The target was a thiol:disulfide interchange protein from Bacteroidales: MTQVPEAAELLRRFKEAQANSAGIKISPIKTEKLLKEGTQFPDFTATDLDGRKWSNADVKGKVMVLNIWYTGCSPCRAEMSELSTWKDEMPEVMFFSSTYESAEIARPVIESQKFNWIPLVNNSSFIKYVGNNGYPLTAVIDKNGIIVMVEYGTSASKREALKQKIKSLVTH

The starting antibody Fv, numbered sequentially along each chain, was: VH: EVQLQQSGAELVRPGALVKLSCKASGFSINDPAMHWVKQRPEQGLEWIGRINLNNGDTIYDPKFQGKASITADTSSNTAYLQLSSLTSEDTAVYYCARRDYDLASYALAYWGQGTSVTVSS VL: DIQMTQSPASLSVSVGETVTITCRASENIYSNLAWYQQKQGKSPQLLVYAARSLLDGVPSRFSGSGSGTQYSLKINSLQSEDFGNYYCQHHFVTRPGTFGGGTKLEIK

Backbone model:
Amino acid sequence: MTQVPEAAELLRRFKEAQANSAGIKISPIKTEKLLKEGTQFPDFTATDLDGRKWSNADVKGKVMVLNIWYTGCSPCRAEMSELSTWKDEMPEVMFFSSTYESAEIARPVIESQKFNWIPLVNNSSFIKYVGNNGYPLTAVIDKNGIIVMVEYGTSASKREALKQKIKSLVTH
Amino acid sequence: EVQLQQSGAELVRPGALVKLSCKASGFSINDPAMHWVKQRPEQGLEWIGRINLNNGDTIYDPKFQGKASITADTSSNTAYLQLSSLTSEDTAVYYCARRDYDLASYALAYWGQGTSVTVSS
Amino acid sequence: DIQMTQSPASLSVSVGETVTITCRASENIYSNLAWYQQKQGKSPQLLVYAARSLLDGVPSRFSGSGSGTQYSLKINSLQSEDFGNYYCQHHFVTRPGTFGGGTKLEIK
């Protein structure tokens, strides 16, 4: 279940049916739940590879960075060694990775890539934030829990912009 | 109050088997890992492995596979370390240890008092 | 497996001196490093986590530093209660924690 209220799901189905009959392309209700810069990062609870539970309480007052990935995403895997250096440079930042895949599926990739972010697994609740925009998704959340940057996909220039944003939040 | 209480000292013969216990109290169910660490006399610390007290899943250092078996009783929050085919190399103090759930770290903040195992021919 | 090489193996110093203990990892451990103190006959005690973060209650004369593969524990103005053994350990969620070989700190 997507944790969308039952009434909201019925409304979404209704709107899709009407748009389809009129020939109007309408975004699924899931795109309305995308992460939006300037808003509060949603409450979450997730479990890492070692069985440790993490939530909003663990990041209170800290900069948080979230990378949403999966094992079949070549660009996700290709950037992991660079992302790992960010944690060494900014150890006060809470770096999380998240996949909907199980610990069994994710562990070999994380180990082979030596990806050192806190590895959340079995976390299908974050799939909705990616929507139709593709992987990876990287989000930067400030010390007040406000989303300050959301990036889909990856490139050298995108990673540099993300890194500079994270650095600006830590130096204040 | 946070406590790790370990079982008492063991004097055992070579080739025998020993089972040590560590009971945890005052810890968060949200960080269920219990670690075991070996320390030979006047030597350093060696990580043996860890168990998830909620589901029994284990990870071992390869050097201890076949030597150590870690189990748990989730109803009593107790982990066990079983050592088999004992030799003089197994004479050591064995510690259980856990993380502090409130730290954003995987460092071992809490340690039991240790259990001395002496393997004597 | 990540190898942790700790130096020196032992150190004989006087109260009031400044001591630096080093720990080298065989590969980048990204500040996932802890320092422990163990006094004779006692369990290890955590001093520093995340390479540089001092646990509450640890005296400010202790400090951790370093990044990448090179880390240090510094004890300024050594006190008599600081003698004992010191160990580093790396921590990854997905990899076994490996300890350094230890440093015995003795009174001169």

Every structure and binding outcome here came from prediction, not from measurement.

## Round 1: heavy-chain R50Y

Heavy-chain R50, in CDR-H2, formed a salt bridge with target D50 while lying near the like-charged target R107. Honestly, the R50Y mutant looked like a large step backward in predicted affinity.

No reliable binding pose emerged. The attraction to target D50 probably mattered more than any repulsion from target R107, and neutral tyrosine could not supply it. The starting design remained the baseline.

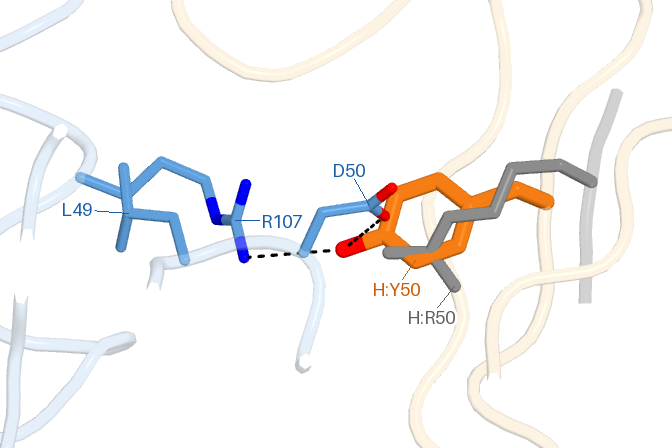
Heavy-chain R50Y, with the old side chain gray, the new one orange, and target L49, D50 and R107 blue. Each close-up shows one of several predicted models, with close polar atoms joined by dashes; the text follows the consensus of the predictions, so the two can differ.

## Round 2: heavy-chain D31V

Heavy-chain D31, in CDR-H1, rested against target R52 and paired with its charge. When D31V went into the binder, predicted affinity fell sharply.

The antibody could not be placed with confidence. Valine has no charge to offer an arginine, which may explain the loss.

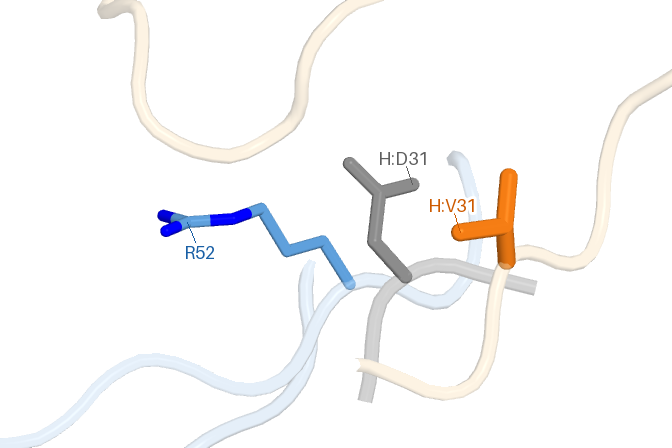
Heavy-chain D31V beside target R52.

## Round 3: light-chain N32D

Light-chain N32, in CDR-L1, only grazed target K87 and N116. The prediction flagged N32D for a large affinity gain.

The aspartate formed a salt bridge with target K87 and a hydrogen bond to target N116. Nearby, light-chain R52 paired with target D88. Adding negative charge with little change in shape seemed to suit this lysine-bearing patch, and the variant became the baseline.

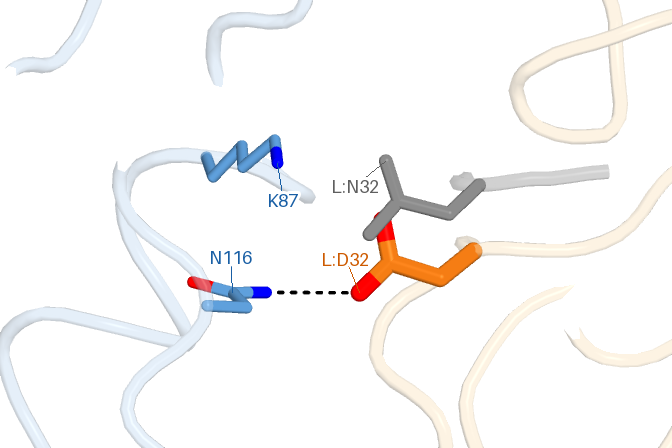
Light-chain N32D with target K87 and N116.

## Round 4: heavy-chain P32E + light-chain D32H

Heavy-chain P32, in CDR-H1, lay against target G51, while light-chain D32 held target K87 and N116. Honestly, the double mutant was predicted to bind far worse than the baseline.

Its pose was uncertain. Histidine removed the recently gained negative charge, and glutamate brought an acid toward the loop bearing target D50. Either could have hurt.

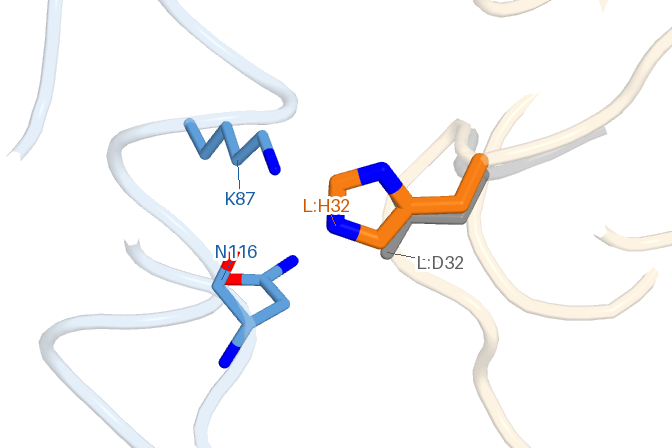
Light-chain D32H, laid onto the earlier design's pose, with target K87 and N116.

## Round 5: heavy-chain R99L

Heavy-chain R99, in CDR-H3, made a salt bridge to target D50, close to the positive target R52. With R99L in the binder, modelled affinity dropped steeply.

No trustworthy complex resulted. As in round 1, keeping a positive partner for target D50 appeared to outweigh relieving a nearby repulsion.

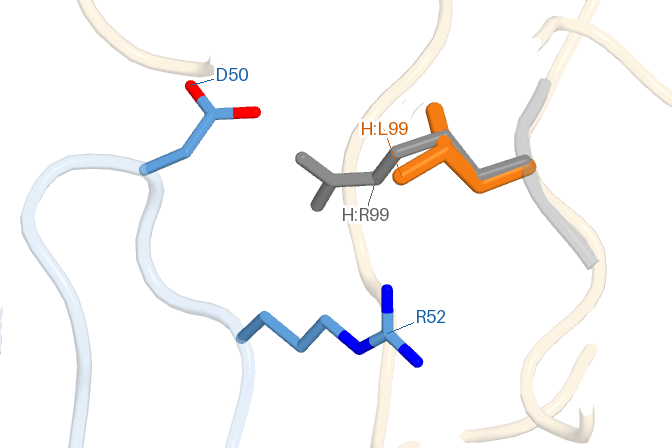
Heavy-chain R99L with target D50 and R52.

## Round 6: heavy-chain P32W + light-chain D32N

Heavy-chain P32 touched target G51, and light-chain D32 engaged target K87 and N116. The pair of replacements was flagged for a large predicted affinity loss.

The pose was again unresolved. Undoing round 3 probably contributed, so the effect of the bulky tryptophan could not be judged separately.

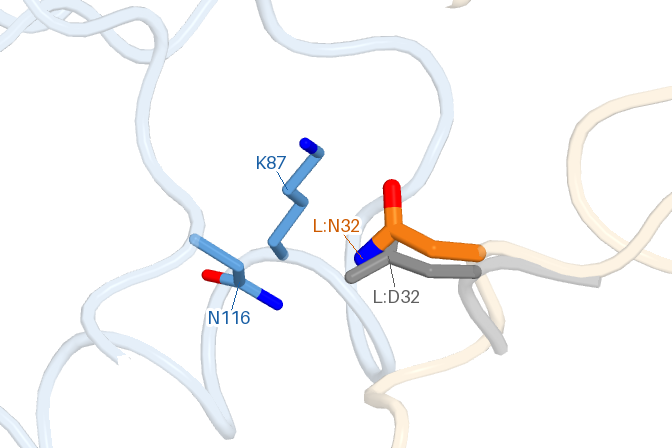
Light-chain D32N, laid onto the earlier design's pose, with target K87 and N116.

## Round 7: light-chain E27D + S31A

In CDR-L1, light-chain E27 now only brushed target K114, and light-chain S31 hydrogen-bonded to target D88. This mutant looked like an improvement in predicted binding.

The shorter aspartate settled against target K114 in a salt bridge, while alanine kept contact with target D88 without the hydrogen bond. Light-chain Y30 also reached target K114. A better fit around that lysine was a plausible cause, though neither replacement was tested alone. Both entered the baseline.

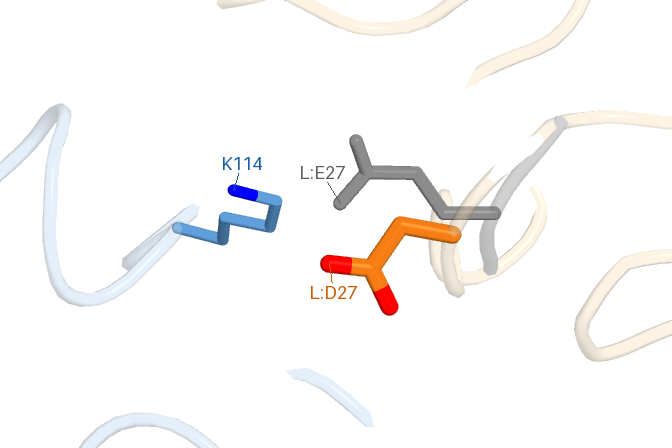
Light-chain E27D beside target K114.

## Round 8: heavy-chain N30T

Heavy-chain N30, in CDR-H1, leaned on target K53, and their backbones shared a hydrogen bond. When N30T was introduced, computed affinity fell a long way.

Threonine made no lasting target contact, and the salt bridge from heavy-chain R99 to target D50 disappeared. The damage may thus have come partly from a shift elsewhere in the interface.

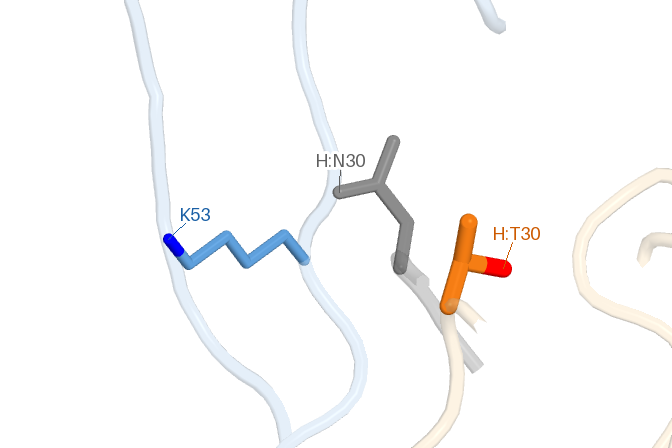
Heavy-chain N30T beside target K53.

## Round 9: heavy-chain S105R

Heavy-chain S105, in CDR-H3, used its backbone to hydrogen-bond with target R52. S105R drew a flag for a predicted affinity gain.

The arginine lay along target K87 and hydrogen-bonded to the backbone of target P91, so its reach probably helped. CDR-H1 also shifted: heavy-chain N30 moved from target K53 to R52, and heavy-chain D31 approached the like-charged target D50. This variant became the baseline.

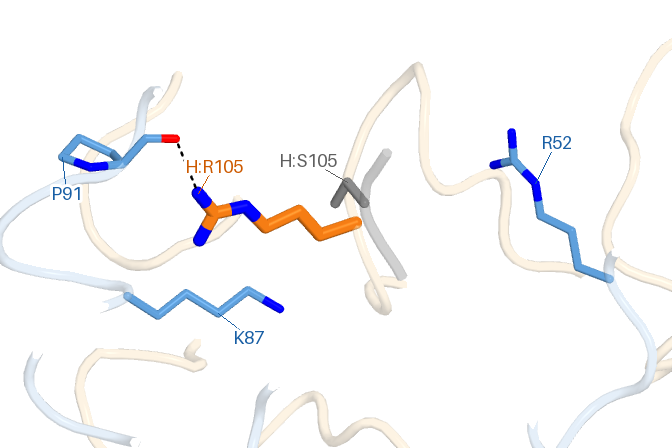
Heavy-chain S105R with target R52, K87 and P91.

## Round 10: heavy-chain Y106L

Heavy-chain Y106, in CDR-H3, had only faint contact with target K87, I118 and P119. Honestly, Y106L looked like a major setback for predicted binding.

Leucine sat against target I118, but heavy-chain Y101 lost its own contact there, and heavy-chain D102 lost a salt bridge to target R52. The tyrosine may have been holding its loop neighbours in position.

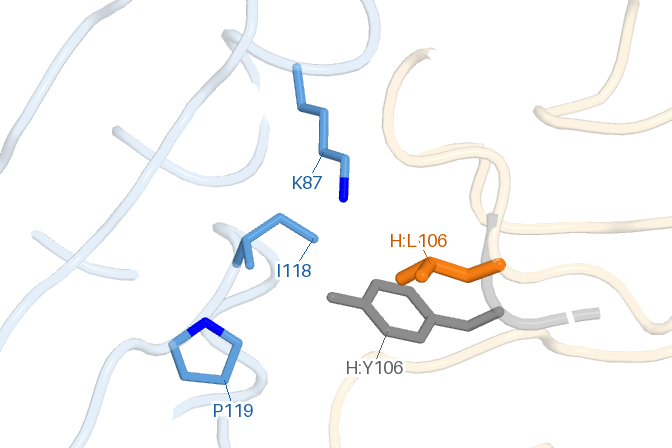
Heavy-chain Y106L with target K87, I118 and P119.

## Round 11: heavy-chain N30Y + light-chain R95Y

Heavy-chain N30 now rested on target R52, and light-chain R95, in CDR-L3, skimmed target E111. With both tyrosines in place, predicted affinity fell heavily.

Heavy-chain Y30 still met target R52, and light-chain Y95 hydrogen-bonded to target D50. However, heavy-chain P32 and N52 lost their hold on that aspartate. Disturbance around it may have been costly, but neither replacement could be singled out.

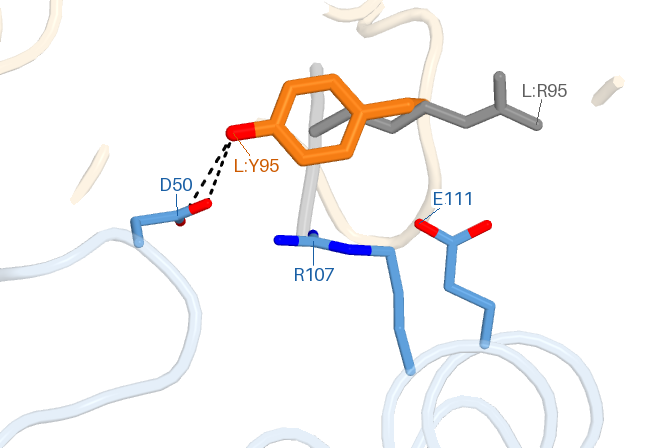
Light-chain R95Y with target D50, R107 and E111.

## Round 12: heavy-chain N30I

Heavy-chain N30, still against target R52 in the baseline, was next replaced alone. N30I was flagged as making little difference to predicted affinity.

Isoleucine kept that contact, and heavy-chain D31 left target D50 for a salt bridge with target R52, without evident benefit. Since isoleucine branches as threonine does, branching alone was unlikely to explain round 8, which had used an earlier baseline. The replacement was not kept.

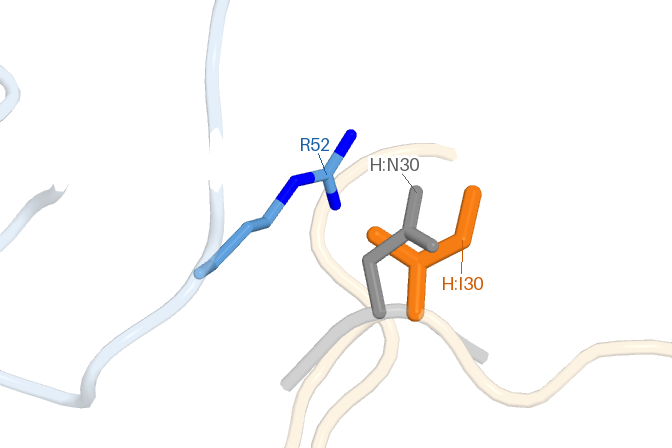
Heavy-chain N30I beside target R52.

## Round 13: light-chain A31L + R95Q

Light-chain A31 sat against target D88, while light-chain R95 scarcely reached target E111. In the prediction, this mutant looked like a big step backward.

Leucine still touched target D88, glutamine found no stable partner, and light-chain T94 came away from target R107 and I110. Either extra hydrophobic bulk beside an acid or a loosened CDR-L3 could have been responsible.

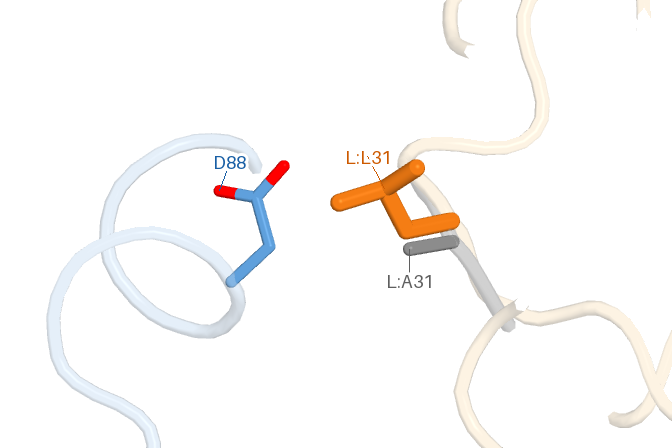
Light-chain A31L beside target D88.

## Round 14: heavy-chain P32L + light-chain Y30S

Heavy-chain P32 nestled against target D50, G51 and R52, and light-chain Y30 covered target S81, S84, T85 and K114. Once both replacements were in, expected affinity dropped markedly.

Leucine only grazed target G51, and serine made glancing contact with target S84, T85, D88 and N116. Both sites lost close packing, a likely cause that could not be divided between them.

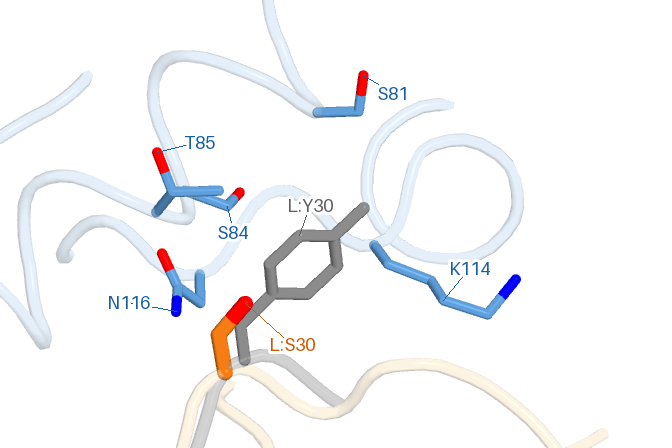
Light-chain Y30S with target S81, S84, T85, K114 and N116.

## Round 15: heavy-chain A33I + Y106Q

Heavy-chain A33, in CDR-H1, had no consistent target contact, and heavy-chain Y106 lightly touched target K87, I118 and P119. The flag on this pair was a large predicted loss of affinity.

Isoleucine pressed on target D50, which glutamine just brushed and heavy-chain P32 no longer contacted. Losing the tyrosine may have hurt, as in round 10, although crowding at target D50 was also possible.

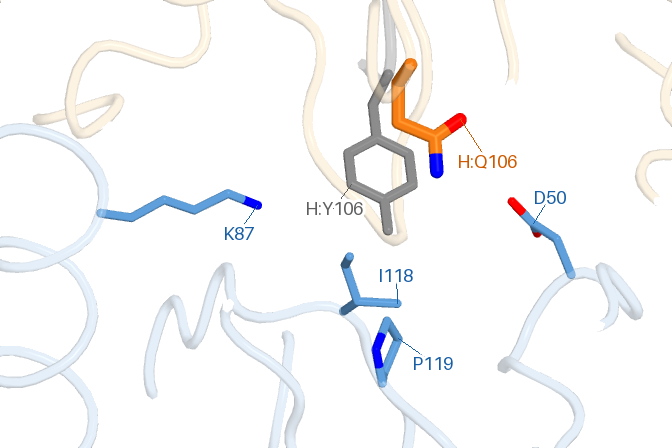
Heavy-chain Y106Q with target D50, K87, I118 and P119.

## Round 16: heavy-chain Y101M

Heavy-chain Y101, in CDR-H3, lay against target W54 and I118. Honestly, Y101M looked far weaker in modelled binding.

Methionine kept those partners and added target R52, so the contacts did not readily explain the result. A rigid aromatic ring may have fitted this hydrophobic patch better than a flexible chain.

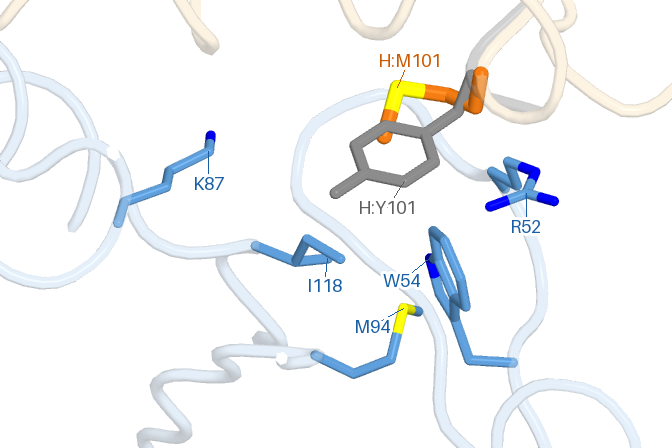
Heavy-chain Y101M with target R52, W54, K87, M94 and I118.

## Round 17: light-chain V93M

Light-chain V93, in CDR-L3, fitted against target N116 and P119. When V93M went into the binder, predicted affinity fell substantially.

Methionine instead met target I110, E111 and K114, and heavy-chain contacts rearranged around target D50 and R52. The longer side chain may have altered how the whole antibody sat.

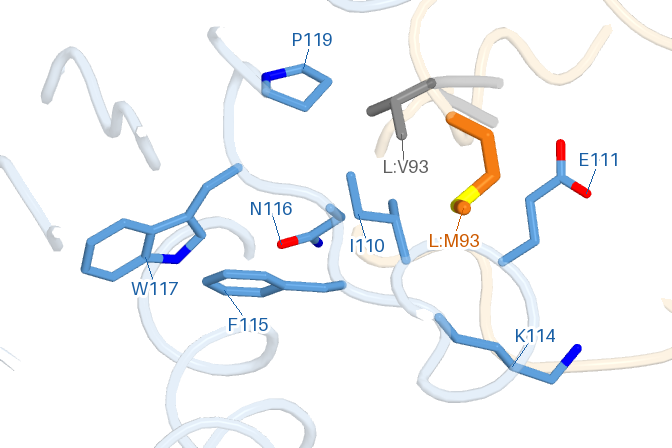
Light-chain V93M with target I110, E111, K114, N116 and P119.

## The best design and what the target favored

The round 9 baseline was the best overall, with far better predicted binding than the start. It carried heavy-chain S105R and light-chain E27D + S31A + N32D: VH: EVQLQQSGAELVRPGALVKLSCKASGFSINDPAMHWVKQRPEQGLEWIGRINLNNGDTIYDPKFQGKASITADTSSNTAYLQLSSLTSEDTAVYYCARRDYDLARYALAYWGQGTSVTVSS VL: DIQMTQSPASLSVSVGETVTITCRASDNIYADLAWYQQKQGKSPQLLVYAARSLLDGVPSRFSGSGSGTQYSLKINSLQSEDFGNYYCQHHFVTRPGTFGGGTKLEIK

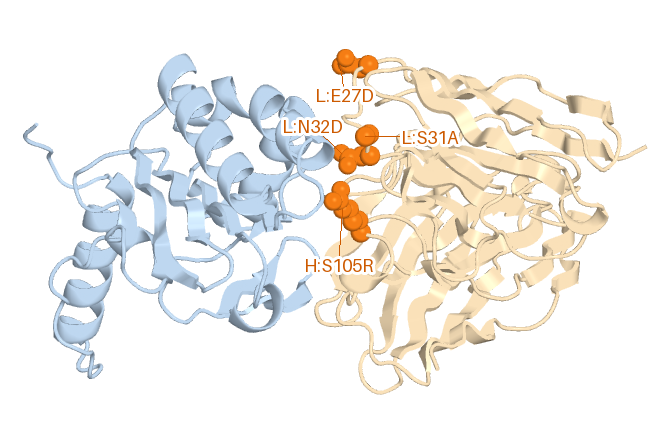
The final complex, with the target pale blue, the binder pale orange and side chains that differ from the start as orange spheres.

On the heavy chain, the predictions favored arginines at positions 50 and 99 to pair with target D50, and another at 105 to reach the backbone of target P91. They preferred tyrosine at heavy-chain 101, against target W54 and I118, and at 106 despite its sparse contact. Aspartate beat valine at heavy-chain 31, although its original salt bridge was absent from the final model.

On the light chain, they favored aspartate at 32, near target K87 and N116, and compact valine at 93. Light-chain D27, facing target K114, and A31, against target D88, were supported as a pair. The case for keeping heavy-chain P32 and A33 and light-chain Y30 and R95 rested only on combined replacements.

The predictions argued against neutralizing the partners of target D50, removing those CDR-H3 aromatic rings, or lengthening light-chain V93 to methionine. They favored matching the target's charges while preserving close packing, and a new contact alone was no assurance of a gain.